Q: What is the target, and how does the starting design sit on it?

A: The target is a PLD phosphodiesterase domain-containing protein from Bacillus, and the binder is a 63-residue miniprotein.

Target: MLFQQAKESIIILTPYFIPKDKTIWKALVDARKRGVRVKILFSPHSDALLVKEAAYPYIRKALKQGIEVYGYKKGVLHGKVFLIDEKVLMVGTVNFDSRSFHLNEEMNCYIQDPVYISKIKPVITADLQNSKRVTSSDVNQLSIKEKMKEKVAKMFEYYL

Starting binder: MEENKIKVYFTKKVSKKRMIKLFKKLERVLFNNFYVDSKDELKSFFKDLARKAFKAFLKELKK

Computed backbone of the complex, before any changes:
Amino acid sequence: MLFQQAKESIIILTPYFIPKDKTIWKALVDARKRGVRVKILFSPHSDALLVKEAAYPYIRKALKQGIEVYGYKKGVLHGKVFLIDEKVLMVGTVNFDSRSFHLNEEMNCYIQDPVYISKIKPVITADLQNSKRVTSSDVNQLSIKEKMKEKVAKMFEYYL
Amino acid sequence: MEENKIKVYFTKKVSKKRMIKLFKKLERVLFNNFYVDSKDELKSFFKDLARKAFKAFLKELKK
Repeated sequence: MLFQQAKESIIILTPYFIPKDKTIWKALVDARKRGVRVKILFSPHSDALLVKEAAYPYIRKALKQGIEVYGYKKGVLHGKVFLIDEKVLMVGTVNFDSRSFHLNEEMNCYIQDPVYISKIKPVITADLQNSKRVTSSDVNQLSIKEKMKEKVAKMFEYYL
Repeated sequence: MEENKIKVYFTKKVSKKRMIKLFKKLERVLFNNFYVDSKDELKSFFKDLARKAFKAFLKELKK
């Protein structure tokens, strides 16, 4: 898996941050143990219900591991994109939802051409700049309504 | 070992009909993440990226 070979950075753009798959989660935590910077950008303002609330437990775990999490301000991210070491882009089958790549018949597009990467990087940087970094207080100081929504999201997590 | 700077592969064997559906999904991801968000002067560049991804896809479809 490309995450296991990462040396400097992993940037992940995903509409949903529900990484139930222990394999992908372990790879990201191991990358952090190697000193690799990990940034995850997701869409808290999705048109799908409870996406933000379903992500709260996973955001808490990510923050405890030194993984940076960002909420996209400008609408909804489409698809799943991974930039590794600012040199390799992967688009495709690796998901953070409960039906990630072990259940999916997915295709991967793998791009390591420096010419394309040099044009892709500013787009990803702009997405990060149009995002709000999620803090520990943002996910640990929830209202009663938000706490109830999180519990409901957890009950139906399989379907998200 | 093939040294492709743009490569398409499938995680398991699927029908050709399914391969086509999956590639259309991939095109939408590239379009929405890069083409739509890019400046006009870069749009031809991201169209070229999509064309090369399609060429790599055709290699997989023919297998």

All structures and outcomes here come from computation, not from experiment. Residues numbered up to 63 below are the binder's, and higher numbers are the target's. The binder's strand pairs backbone to backbone with the target's strand around N108 and Y110. Its first helix covers M107, V91 and the H78 loop, while its second lies along the target helix bearing Y116 and K119. Each variant is compared with the template, the best design so far.

Q: Suppose D37H and L42D were introduced. What would happen to binding?

A: It would likely improve. D37, in the first helix, sits near the like-charged D127, whereas histidine hydrogen-bonds to both D127 and Y72. In the second helix, D42 keeps leucine's contact with K119 and adds a salt bridge. Either better charge match could explain the gain, and both substitutions enter the template.

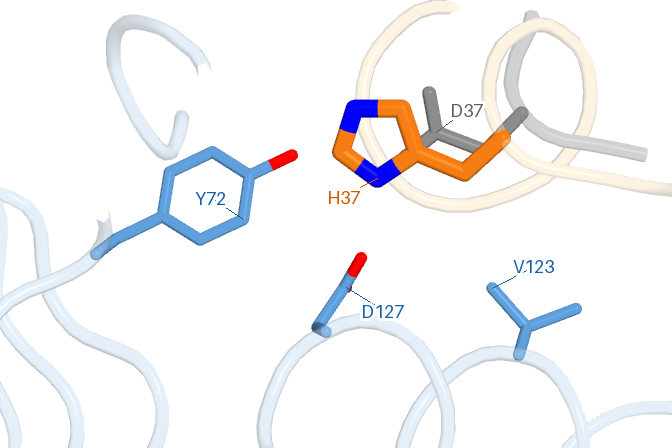
D37H beside the target's Y72, V123 and D127, with the old side chain gray, the new one orange and target residues blue. These views use one predicted model apiece and draw its polar contacts as dashes; a bond that most other predictions lack is treated as absent in the text.

Q: How do K5R, V8I and V29A affect the favourability of binding?

A: It is predicted to stay about the same. R5 loses lysine's packing against D113, I8 covers M107 and C109 as valine does, and A29 only grazes H78, G79 and V91. The contacts given up seem dispensable, and the template stands.

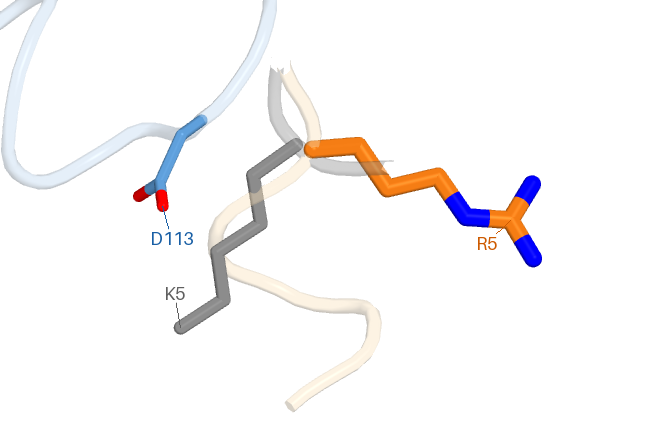
K5R with the target's D113.

Q: Do K7I, K12L and L26F make a better binder?

A: No, a worse one is predicted, so they are dropped. I7 keeps the strand's backbone bond to Y110 but loses the packing there, while L12 gains contact with E105. F26 meets V91, M107 and C109 just as leucine does. Its ring may be too bulky, though the contacts single out no cause.

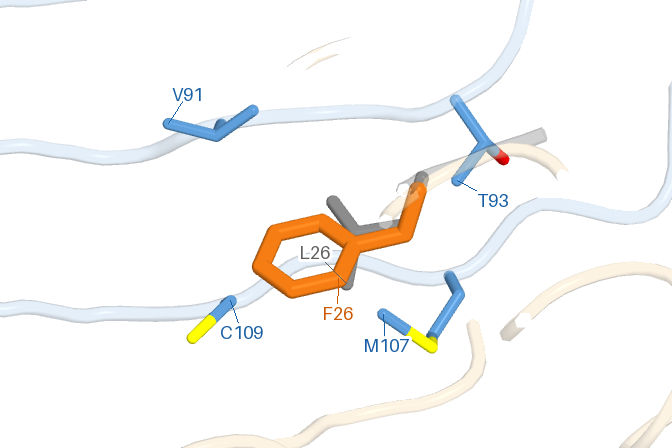
L26F among the target's V91, T93, M107 and C109.

Q: Are V8E, F23M and L26I bad news for binding?

A: Yes, very bad news in the prediction, and none is kept. E8 puts a charge against the nonpolar M107 and C109, probably at a high cost in shed water. M23 still touches M107, but I26 leaves it for G92 and T93, which may also contribute.

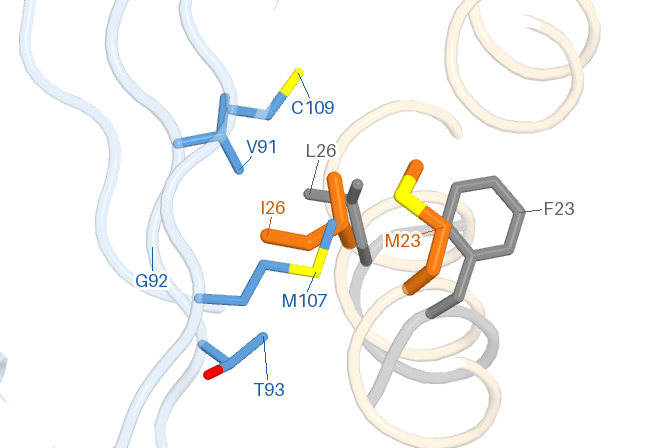
L26I and F23M with the target's V91, G92, T93, M107 and C109.

Q: Do R18Y, F34Y and D42Q favour binding or disfavour it?

A: They are predicted to disfavour it strongly and are set aside. Position 18 has no lasting contact either way. F34 nestles among V81, L89, I120, V123 and I124, but tyrosine retains only I120 and V123, suggesting its hydroxyl suits this greasy pocket poorly. Q42 also gives up the K119 salt bridge, and H37 loses its bond to D127.

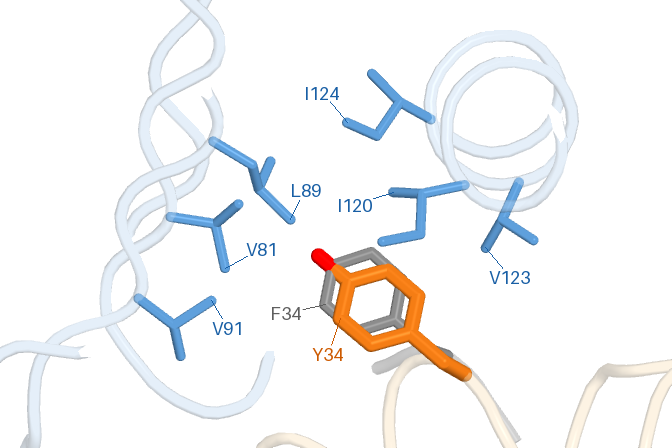
F34Y amid the target's V81, L89, V91, I120, V123 and I124.

Q: What do F10K and L30R do to affinity?

A: They sharply reduce predicted affinity, so the template stays. K10 hardly reaches M107, which phenylalanine rests on. R30 keeps leucine's contact with V91 and adds G79, but brings a charge onto nonpolar surface. Both trade hydrophobic cover for charge, a plausible reason for the loss.

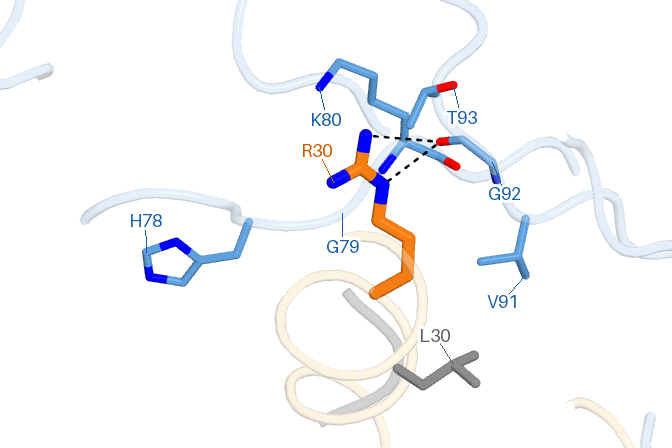
L30R near the target's H78, G79, V91 and T93.

Q: What would happen with F46E and D48Y, in the second helix?

A: Binding would probably weaken greatly, and neither is retained. In the template, F46 lies against K119, I120 and V123, and D48 hydrogen-bonds to Y116. The variant cannot be placed reliably, so its contacts are unknown. Replacing an interface ring with an acid is a reasonable suspect.

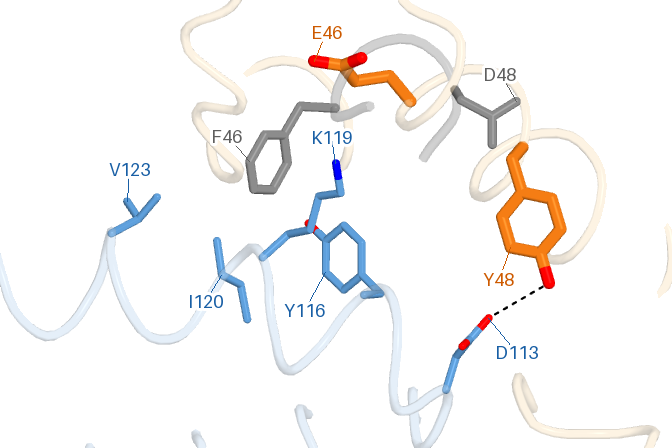
F46E and D48Y with the target's D113, Y116, K119, I120 and V123.

Q: How is binding affected by F10W, L26A and K52R?

A: Its predicted favourability goes down, leaving the template in place. W10 and R52 preserve the contacts with M107 and Y116, respectively. A26 only brushes the surface around V91 and M107 that leucine covers, so it may leave a gap, though the larger ring at 10 could also matter.

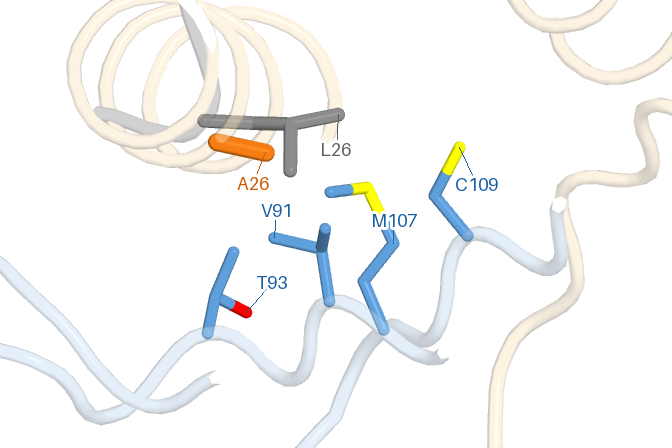
L26A with the target's V91, T93, M107 and C109.

Q: Is the binder better with F10G and A53E?

A: No, it is predicted to be far worse, and both are discarded. Glycine removes the ring from M107 and may loosen the strand. A53 just grazes C109, whereas glutamate reaches Y116 and hydrogen-bonds to it. Meanwhile V8 loses C109 and I6 loses Y116, suggesting disturbed packing along the strand.

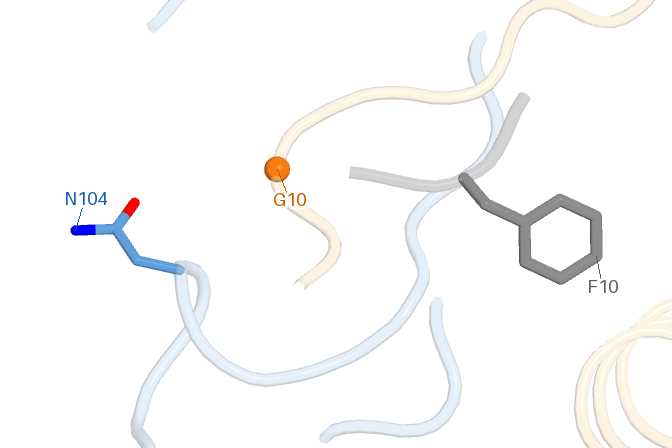
F10G near the target's N104, with the old binder laid onto the new pose.

Q: Are K5R and L49I bad news?

A: Neither good nor bad, by prediction, so the template is unchanged. Arginine here rests against D113 as lysine does. I49 stays on Y116 and exchanges I111 for I120, apparently an even trade of hydrophobic partners.

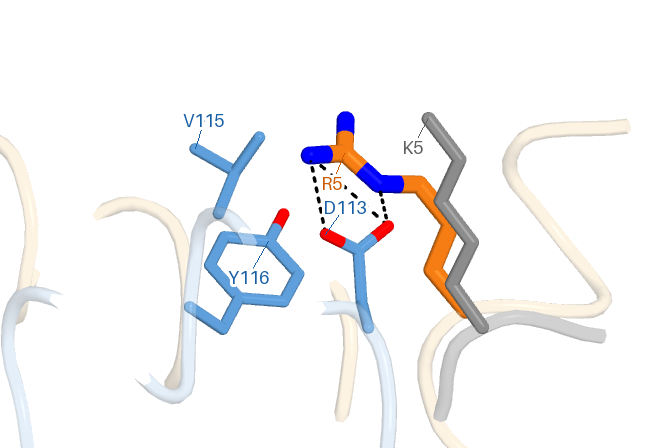
K5R beside the target's D113, V115 and Y116.

Q: Do K25Q, N33D and A56K favour binding or disfavour it?

A: Neither, the prediction suggests, and they are not adopted. Q25 keeps the T93 contact, and position 56 stays off the target. D33 retains asparagine's bond to the H78 backbone, adds bonds to the H78 side chain and G79 backbone, and touches L77. These extra contacts bring no evident gain.

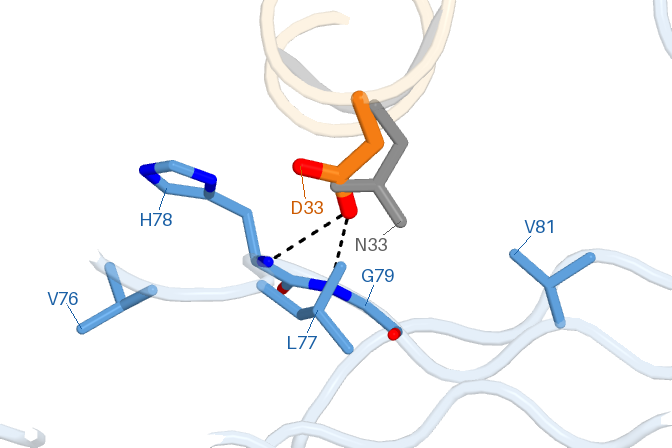
N33D against the target's V76, L77, H78, G79 and V81.

Q: What do D42K and L49F do to affinity?

A: They greatly reduce it in the prediction and are left behind. No dependable bound arrangement emerges, so any explanation rests on the old contacts. K42 would face K119 with like charge instead of a salt bridge, and F49 might crowd leucine's space against I111 and Y116.

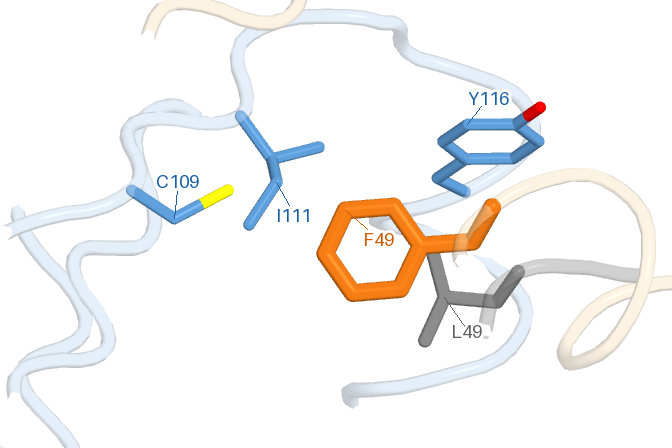
L49F with the target's C109, I111 and Y116.

Q: Suppose K25L and N32Q were introduced. What then?

A: Probably little change in binding, so the template holds. L25 adds F96 to lysine's contact with T93, and Q32 leans on H78 as asparagine does. These first-helix positions appear tolerant.

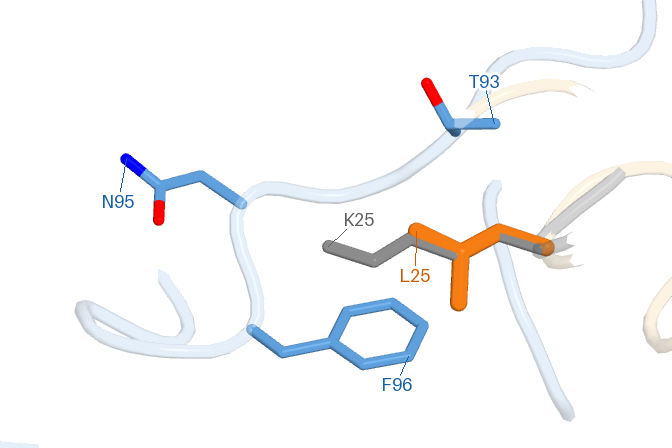
K25L near the target's T93, N95 and F96.

Q: How do K7V, D42W and D48A affect the favourability of binding?

A: It is predicted to fall steeply, and none carries forward. V7 keeps only the backbone bond to Y110. W42 touches K119 and V123 but cannot form the salt bridge, and A48 loses the hydrogen bond to Y116. Losing those two polar links may outweigh the added bulk.

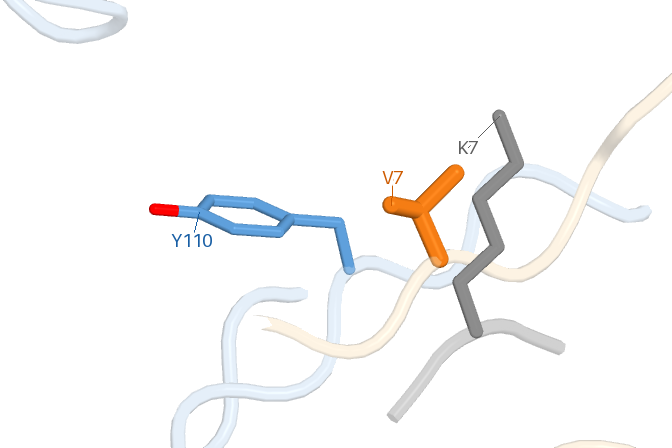
K7V beside the target's Y110.

Q: Do K7M and T11K make a better binder?

A: Yes, they are predicted to, and both join the template. M7 keeps the backbone bond to Y110 while losing the packing there. In the loop after the strand, K11 preserves the backbone pairing with E106, gives up threonine's additional hydrogen bond, and lies along N104, E105 and E106. A positive charge plausibly suits this acidic stretch, although no salt bridge appears and M7 may share the credit.

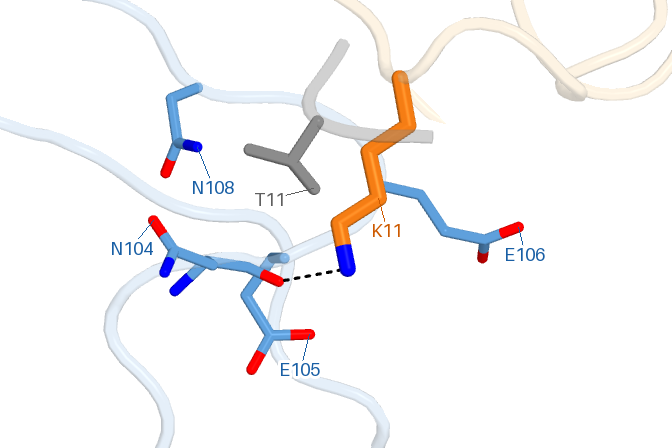
T11K with the target's N104, E105, E106 and N108.

Q: Are Y9E and V29A bad news?

A: No, predicted binding is about level, and the template stays. E9 maintains the backbone bond to N108 and the packing on Y110, adding a hydrogen bond to the latter. A29 again withdraws from H78, G79 and V91 without an apparent penalty.

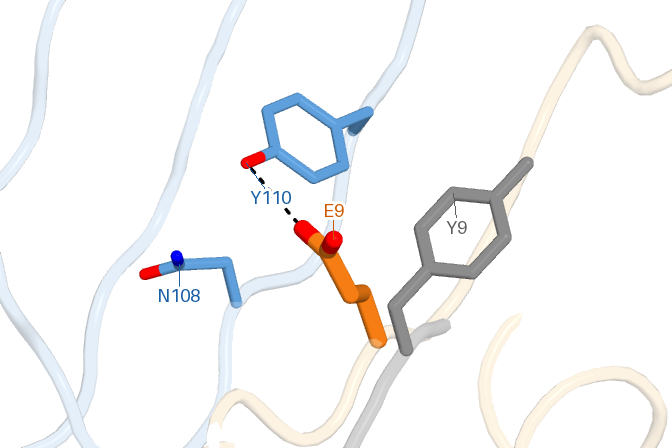
Y9E with the target's N108 and Y110.

Q: Do L26V, N33D and H37K favour binding or disfavour it?

A: They are predicted to favour it, and all are kept. V26 still reaches V91, M107 and C109, and D33 adds contact with L77 and a bond to the H78 side chain. K37 keeps a link to Y72, touches V123, and replaces histidine's hydrogen bond to D127 with a salt bridge. That charge pair is an appealing explanation, since N33D appears earlier in a neutral variant, but no substitution is isolated.

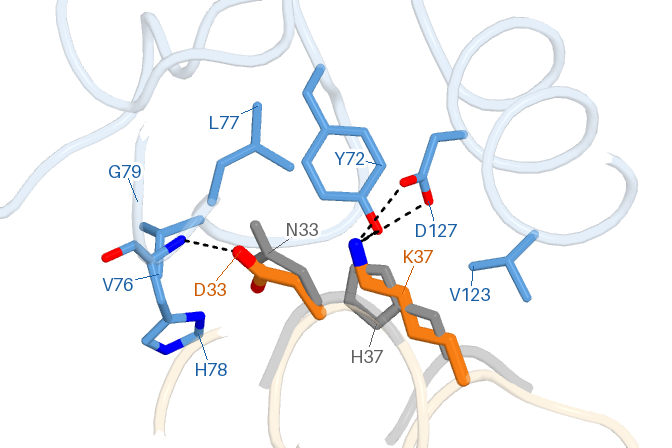
N33D and H37K with the target's Y72, L77, H78, G79, V123 and D127.

Q: Which design is best overall?

A: That last variant, which carries K7M, T11K, L26V, N33D, D37K and L42D relative to the start. It is predicted to bind far better, with a confidently modelled interface.

Final binder: MEENKIMVYFKKKVSKKRMIKLFKKVERVLFNDFYVKSKDEDKSFFKDLARKAFKAFLKELKK

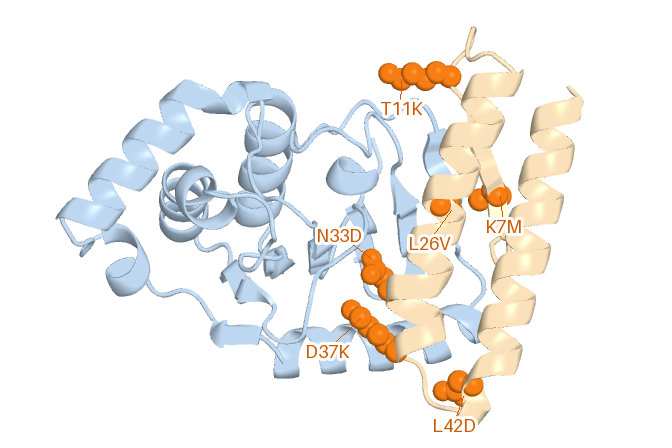
The whole final complex, with the target pale blue, the binder pale orange and side chains that differ from the start as orange spheres.

Q: What does this target want from a binder?

A: The predictions favour a strand paired with the target's backbone from E106 to Q112, backed by hydrophobic side chains. That means a small aliphatic residue at 8, phenylalanine at 10 over M107, phenylalanines at 34 and 46 against I120 and its neighbours, and leucine or isoleucine at 49. Position 26 fares best in variants with valine or leucine, and position 30 with leucine.

Around that core, they favour complementary polar groups: lysine at 37 for D127, aspartate at 42 for K119, aspartate at 48 for Y116, and lysine at 11 beside E105 and E106. Positions 5, 9, 25, 29 and 32 seem more forgiving.

Because substitutions come in groups, each preference is an inference. The patterns to avoid are charges on the nonpolar patches, a hydroxyl in the F34 pocket, large size changes at 26, and losing the acid opposite K119.